The binder covers a patch on a bacterial acyl carrier protein made of helical faces and neighbouring loops, where aromatic side chains lie among polar and acidic ones. The binder is a nanobody, numbered sequentially along its chain rather than by an antibody scheme.

Target sequence: MNSMHAEIRSFVVTNFLFGDTSRAPGDADSLLATGVVDSTGVLELVEFLEGDLGVPVADHETVPANLDSIDNIARFVDKKRAGVSA

Starting nanobody: QVKLEESGGGSVQAGGSLRLSCAASGHTSSIIKMGWFRQVPGKEREGVARIRIANGGTWYADSVRDRFTISQDNAKNTVYLQMNSLKLEDTAIYYCTLIARRPGRRYQGEVVWGQGTQVTVSS

Here is the predicted structure of the unmutated complex.
Amino acid sequence: MNSMHAEIRSFVVTNFLFGDTSRAPGDADSLLATGVVDSTGVLELVEFLEGDLGVPVADHETVPANLDSIDNIARFVDKKRAGVSA
Amino acid sequence: QVKLEESGGGSVQAGGSLRLSCAASGHTSSIIKMGWFRQVPGKEREGVARIRIANGGTWYADSVRDRFTISQDNAKNTVYLQMNSLKLEDTAIYYCTLIARRPGRRYQGEVVWGQGTQVTVSS
């Protein structure tokens, strides 16, 4: 059974760090400030959310409060899924 | 099942240049990114440069910015690392690496590593 944090963490480490777990950010760490994700990496993150997790991301939702940490992304996904499920 | 082959390593005097090549073969349409890491024996492996295959976007470590350039030749499924103004501290094993998407996923991938090629910079 996959946790959402674990799935997001796996994507971040594989896609942005080429599997280097020694440089993995903590779940609350800023992905932009730590340099794990640059501005073009935000597009890749959105593509992952929409294409692999099935979470639609509107342009106005591509903001740090939603996307700038593993915690933020997981909370955003949970919020989007609860709204769709409900 | 993507494979990669590195070439272009060797010895050069400080201030000189080398060009590394990394050719991918097999299921190359699955490749998302390619890049270079390096490792000095006894130290942690560090990222050097990366390129997104679809759009050509690049990233460089601060230690090599303005001296190294990564580029791609899509027709040959090959990326290059042009290394200029080489310093003694650039001596390392250089590894080509790539991310290939897993079956059934568009963006979740797996990492493939090359065997490494030695670059030696001497005074």

Every structure and outcome here is computed, and none is measured. Each trial makes one or more swaps in the working design, the best so far, and is compared with it.

Trial 1. What does K33E/Y107L, in CDR1 and CDR3, do to the starting nanobody?

Prediction: The pair greatly destabilizes the complex, and no reliable pose emerges. Lys33 had formed a salt bridge with target Glu44 and a hydrogen bond to the Asn15 backbone, while Tyr107 lay against target Glu47, Phe48, Gly51 and Asp52. Glutamate might repel target Glu44, but either swap could be responsible.

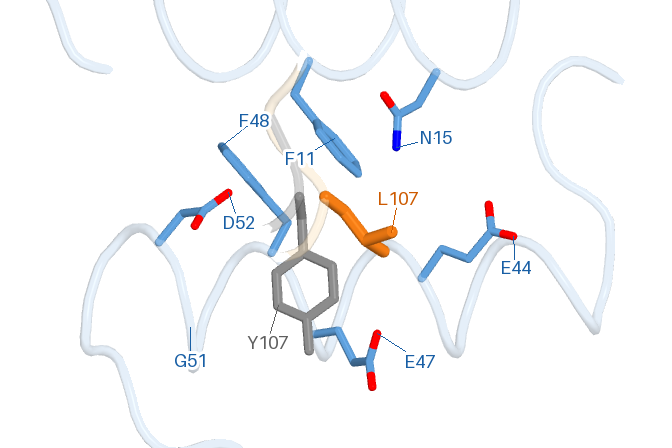
Y107L near target Glu47, Phe48 and Asp52, with the old side chain gray, the new one orange and target residues blue. Throughout, dashed lines are the polar contacts of just the one model drawn; some don't hold up in repeat predictions, and the text doesn't count them.

Trial 2. How does Q108M in CDR3 fare?

Prediction: It is advantageous and enters the working design. Glutamine hydrogen-bonded to target Ser10 and touched Phe11. Methionine nestles against both, reaches target Phe48 and keeps the backbone bond to Asp52, while binder Arg102 picks up a bond to Ser10. A flexible, nonpolar chain probably suits these aromatic neighbours.

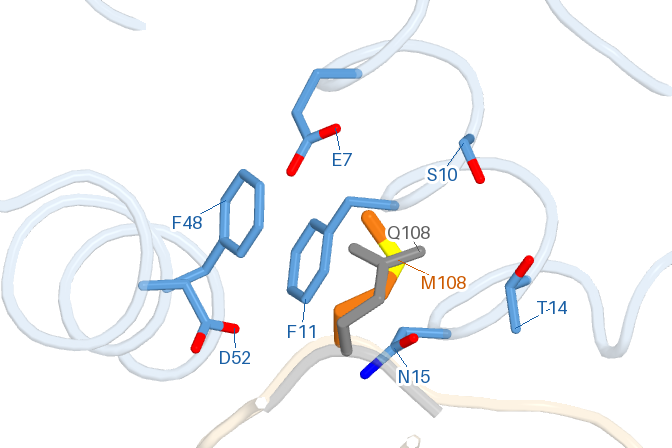
Q108M with target Ser10, Phe11 and Phe48.

Trial 3. What follows from Y107A, next door?

Prediction: The complex is stabilized, and Ala107 is carried forward. Alanine gives up tyrosine's side-chain contact with target Gly51 and Asp52 but meets Phe11, still touches Glu47 and Phe48, and retains backbone bonds to Asn15 and Asp52. Binder Met108 trades target Phe48 for Thr14, and Arg102 lets go of Ser10. Less bulk may let the loop sit more comfortably.

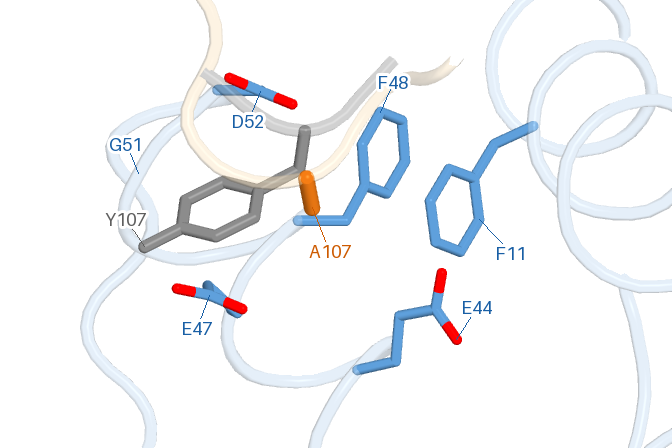
Y107A with target Phe11, Glu47, Phe48 and Asp52.

Trial 4. What about G109K/V111I, further along CDR3?

Prediction: This is severely damaging, leaving no dependable pose. The Gly109 backbone had bonded to target Asn15, and Val111 rested on target Phe18. Both swaps add bulk, and their effects cannot be separated.

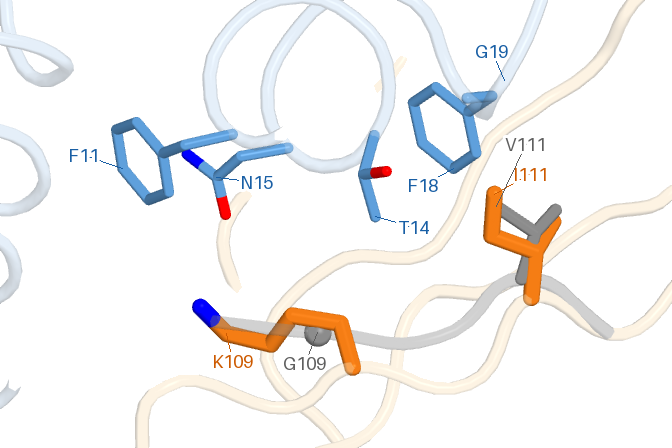
G109K/V111I near target Thr14, Asn15 and Phe18.

Trial 5. How does the complex respond to I32F/A107G?

Prediction: It is strongly destabilized. In CDR1, Phe32 leans on target Glu44, which isoleucine only grazed. Gly107 lacks alanine's backbone bonds to target Asn15 and Asp52, and binder residues 105, 106 and 108 also shed contacts. New contacts elsewhere, including binder Trp59 with target Asp38, suggest a shifted pose.

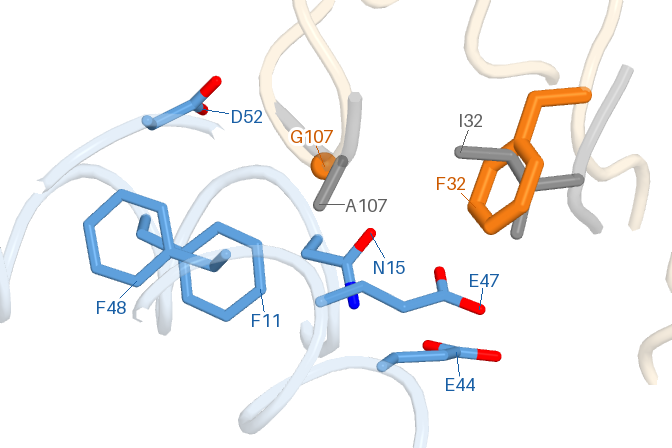
I32F/A107G with target Asn15, Glu44 and Asp52.

Trial 6. What is the effect of K33R in CDR1?

Prediction: It is damaging. Arginine keeps lysine's contacts with target Asn15, Phe18 and Glu44 and adds Phe16. Binder Arg50 gains bonds to the target backbone, while Arg105 slips off target Asp52. These mostly added contacts do not explain the decline.

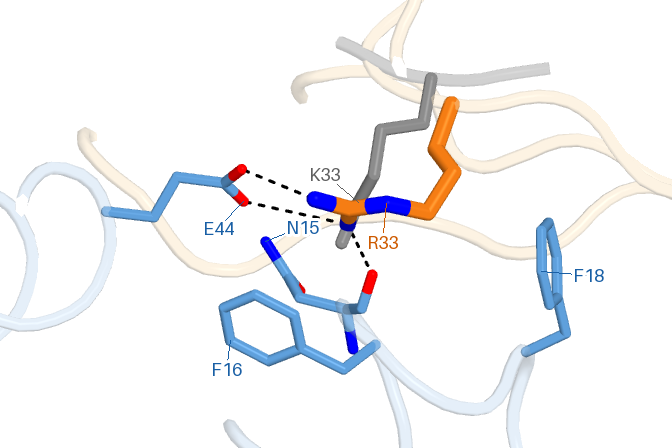
K33R with target Asn15, Phe16, Phe18 and Glu44.

Trial 7. Where does R52M/G109V lead?

Prediction: The complex is heavily destabilized, with no trustworthy pose. Arg52 in CDR2 had touched target Thr40 and paired with Glu44, a salt bridge methionine cannot make. Valine also puts a branched side chain where Gly109 bonded to target Asn15, so either swap could matter.

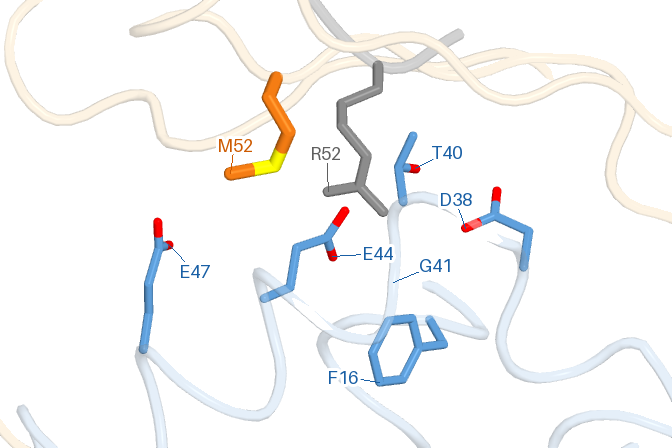
R52M near target Asp38, Thr40 and Glu44.

Trial 8. And M108R/G109L, at adjacent CDR3 positions?

Prediction: The damage is large, and the binder finds no convincing placement. Met108 had fitted against target Ser10, Phe11 and Thr14. Arginine brings charge to that spot, while leucine may crowd the approach of residue 109 to target Asn15.

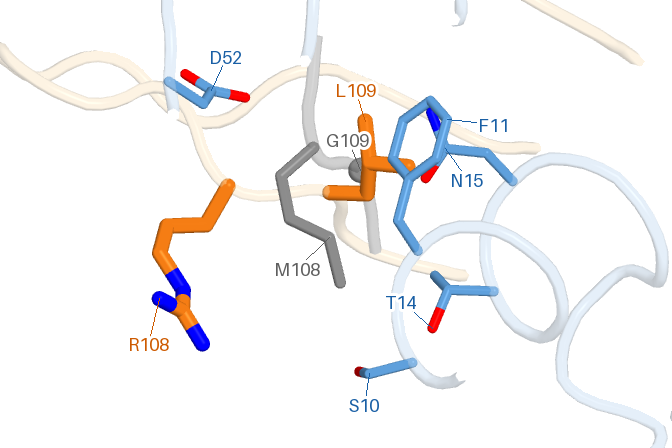
M108R/G109L laid onto the earlier design's pose, near target Phe11, Thr14 and Asn15.

Trial 9. What does A107I do?

Prediction: It sharply destabilizes the complex. Isoleucine touches the same target residues as alanine, Phe11, Glu47 and Phe48, and keeps the backbone bonds, so contacts offer no explanation. Branching close to the backbone may strain the loop in a way alanine and tyrosine do not.

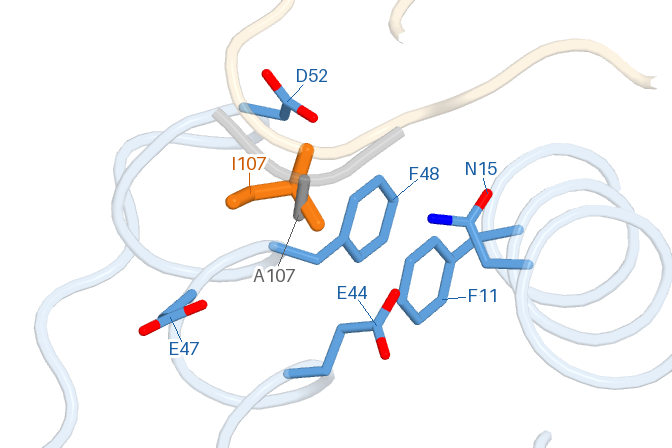
A107I with target Phe11, Glu47 and Phe48.

Trial 10. How does E110I in CDR3 compare?

Prediction: It is tolerated, with no real gain, and is not kept. Glutamate and isoleucine both merely brush target Thr14, which probably explains why removing the charge matters so little.

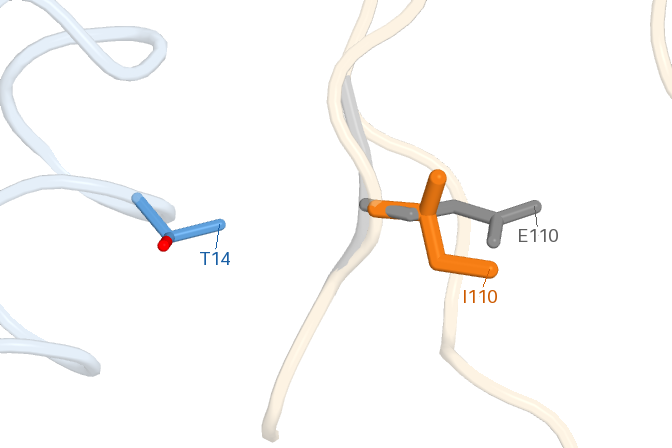
E110I beside target Thr14.

Trial 11. What happens with A107G alone?

Prediction: The swap is tolerated, and Ala107 stays. Glycine loses contact with target Phe11, Glu47 and Phe48 but preserves the backbone bonds to Asn15 and Asp52, suggesting that these matter more than the methyl group. The decline in trial 5 therefore points to I32F, alone or in combination.

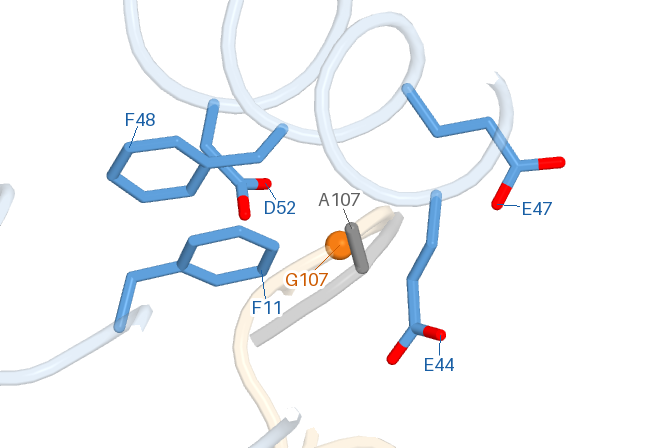
A107G with target Phe11, Phe48 and Asp52.

Trial 12. What comes of K33R/I99V?

Prediction: Together they stabilize the complex, and both join the working design. Arg33 again adds target Phe16 to lysine's contacts, and framework Phe37 reaches target Asp20. Val99 in CDR3 touches target Asn15 and Phe18, as isoleucine did. Since K33R alone was damaging, the smaller valine may make room for arginine, though I99V is untested by itself.

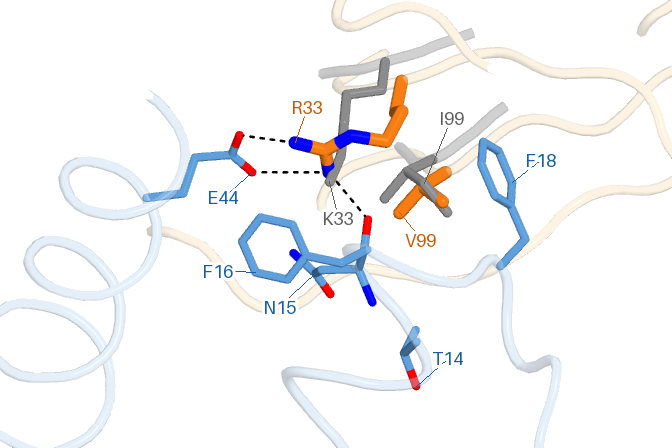
K33R/I99V with target Asn15, Phe16, Phe18 and Glu44.

Trial 13. What is expected of A107G/G109S?

Prediction: The pair is highly damaging and yields no settled pose. Both original residues made backbone bonds to target Asn15. A107G was tolerated in the previous working design, so suspicion falls on serine: position 109 may need glycine's small size or backbone freedom.

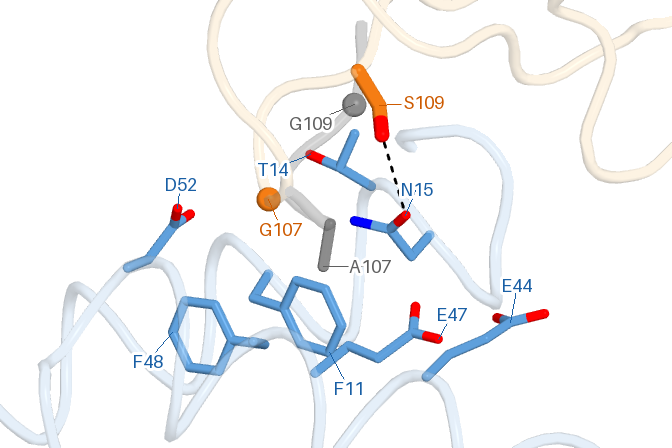
A107G/G109S near target Phe11, Asn15 and Asp52.

Trial 14. How does A54R in CDR2 turn out?

Prediction: Stability is essentially unchanged, and the swap is dropped. Neither residue makes lasting contact with the target, so the added charge seems to find no partner. Binder Ala107 loses touch with target Phe11 at no evident cost.

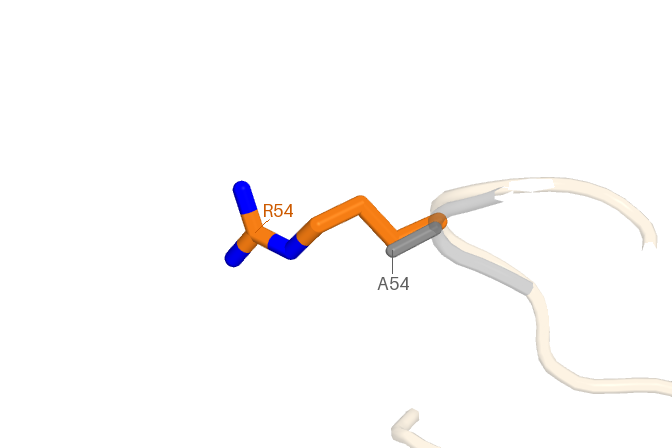
A54R, with no target residue close enough to be drawn.

Trial 15. What does M108N bring?

Prediction: It destabilizes the complex considerably. Asparagine keeps target Phe11 and the backbone bond to Asp52, exchanges Thr14 for Phe48 and hydrogen-bonds to Asn15. Meanwhile binder Ala107 loses its own bond to Asn15. The short polar side chain may compete with the loop's backbone while covering Phe11 less well than methionine.

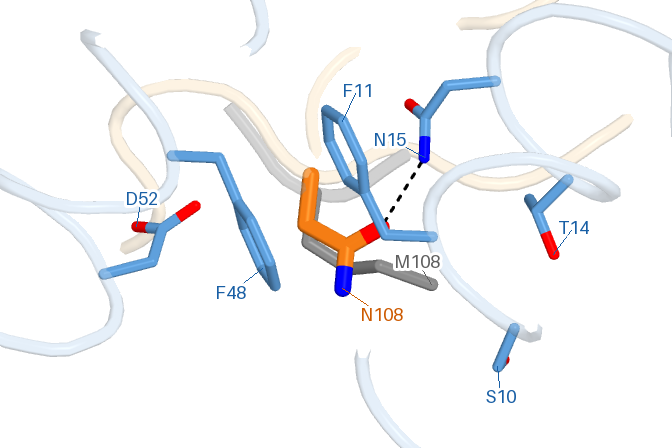
M108N with target Phe11, Thr14, Asn15 and Phe48.

Trial 16. What about R50G/N55D, both in CDR2?

Prediction: The pair is advantageous and is adopted. Gly50 gives up arginine's bond to the target Gly35 backbone and most of its contact with Phe18. Asp55 hydrogen-bonds to target Thr40, which asparagine only skimmed. Binder Arg52 gains a salt bridge with target Asp38, and Arg33 settles against Asn15. CDR2 may fit better overall, but neither swap can be credited alone.

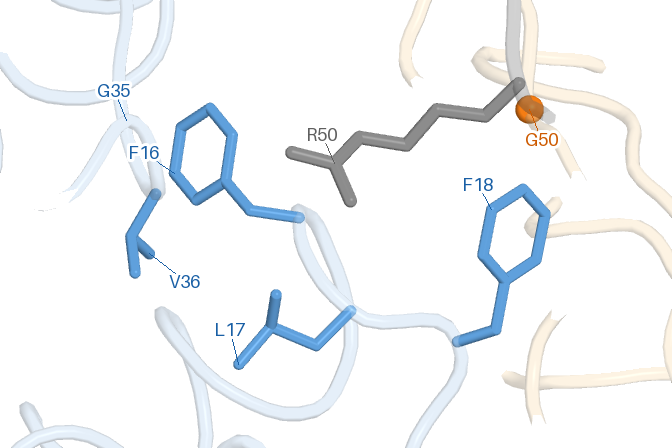
R50G near target Phe18, Gly35 and Val36.

Trial 17. How does V99I/G109A fare?

Prediction: It is very damaging. Ile99 adds contact with target Phe16, but Ala109 loses glycine's backbone bond to Asn15, and binder Arg105 and Arg106 lose contacts with target Asp52. Even a methyl group at 109 may displace the loop, although this variant also restores the Arg33 and Ile99 pairing that fared poorly in trial 6.

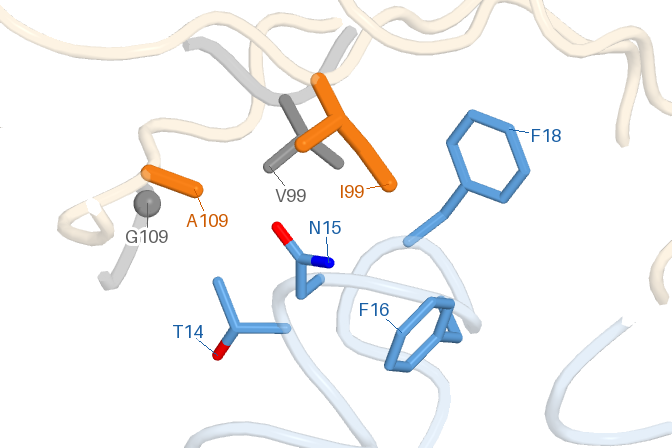
V99I/G109A with target Asn15, Phe16 and Phe18.

Trial 18. What does L98V in CDR3 change?

Prediction: It is tolerated without benefit and is left out. Leucine scarcely reached target Phe18, and valine has no consistent contact. Binder Thr97 also drifts off Phe18, apparently a minor loss.

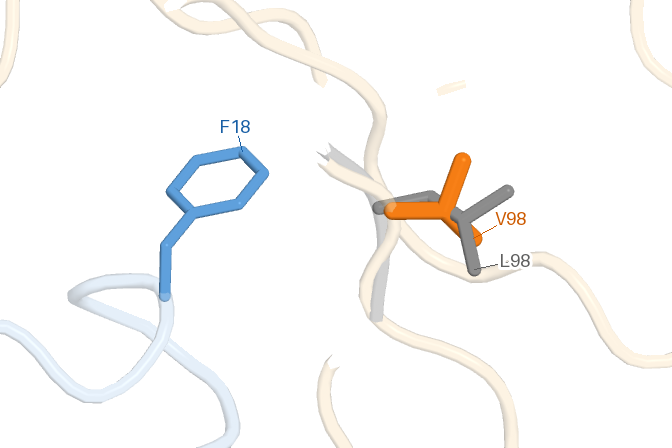
L98V beside target Phe18.

Trial 19. What is the result of R33F/D55Q?

Prediction: The complex is markedly destabilized. Phe33 retains target Phe18 but loses Phe16, the bond to Asn15 and the salt bridge with Glu44. Gln55 lacks aspartate's bond to target Thr40, and binder Val99 and Val111 lose contact with target Asn15 and Phe18, respectively. Both swaps remove polar anchors, so both may contribute.

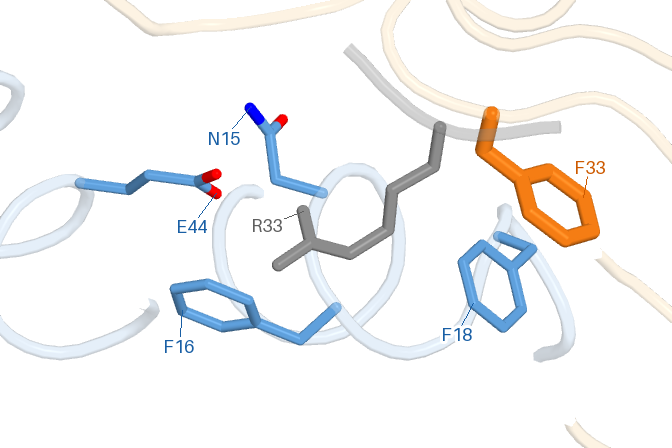
R33F near target Asn15, Phe16, Phe18 and Glu44.

The best design is the one from trial 16, carrying K33R/R50G/N55D/I99V/Y107A/Q108M. It is predicted to form a far more stable complex than the starting nanobody, with a confidently modelled interface.

Final nanobody: QVKLEESGGGSVQAGGSLRLSCAASGHTSSIIRMGWFRQVPGKEREGVAGIRIADGGTWYADSVRDRFTISQDNAKNTVYLQMNSLKLEDTAIYYCTLVARRPGRRAMGEVVWGQGTQVTVSS

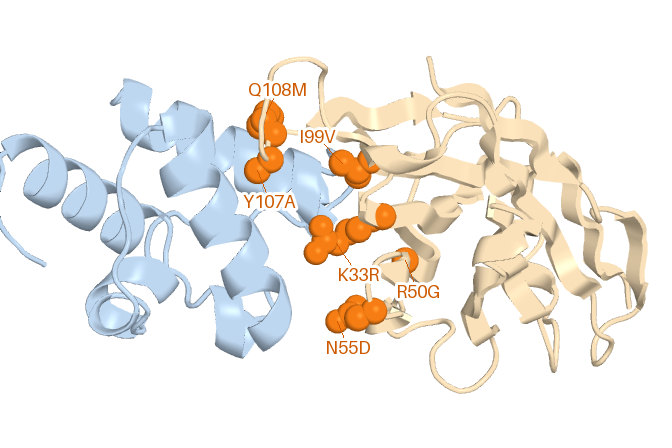
The whole final complex, with the target pale blue, the binder pale orange and side chains that differ from the start as orange spheres.

Against this target, the predictions favor a CDR3 whose backbone lies close to the helices, with binder residues 106 to 108 bonding to target Asp52 and residues 107 and 109 to target Asn15. Position 107 does best with a small side chain, and 108 with flexible, nonpolar methionine against target Phe11. Glycine is the safest choice at 109: every variant replacing it fared much worse, though each carried a second swap.

Around target Phe18, they favor the close cover given by binder Phe37, Val99 and Val111. Position 33 suits a positive side chain that reaches target Glu44 and the Asn15 backbone, with arginine favored when Val99 accompanies it. In CDR2, Gly50 and Asp55 are favored as a pair, with Asp55 bonding to target Thr40 and Arg52 pairing with target Asp38.

The predictions argue against isoleucine at binder position 107 and asparagine at 108 and, less certainly, against phenylalanine at 32 or removing the positive charge at 33 or 52. The swaps tried at 54, 98 and 110, which have little or no contact with the target, make little predicted difference.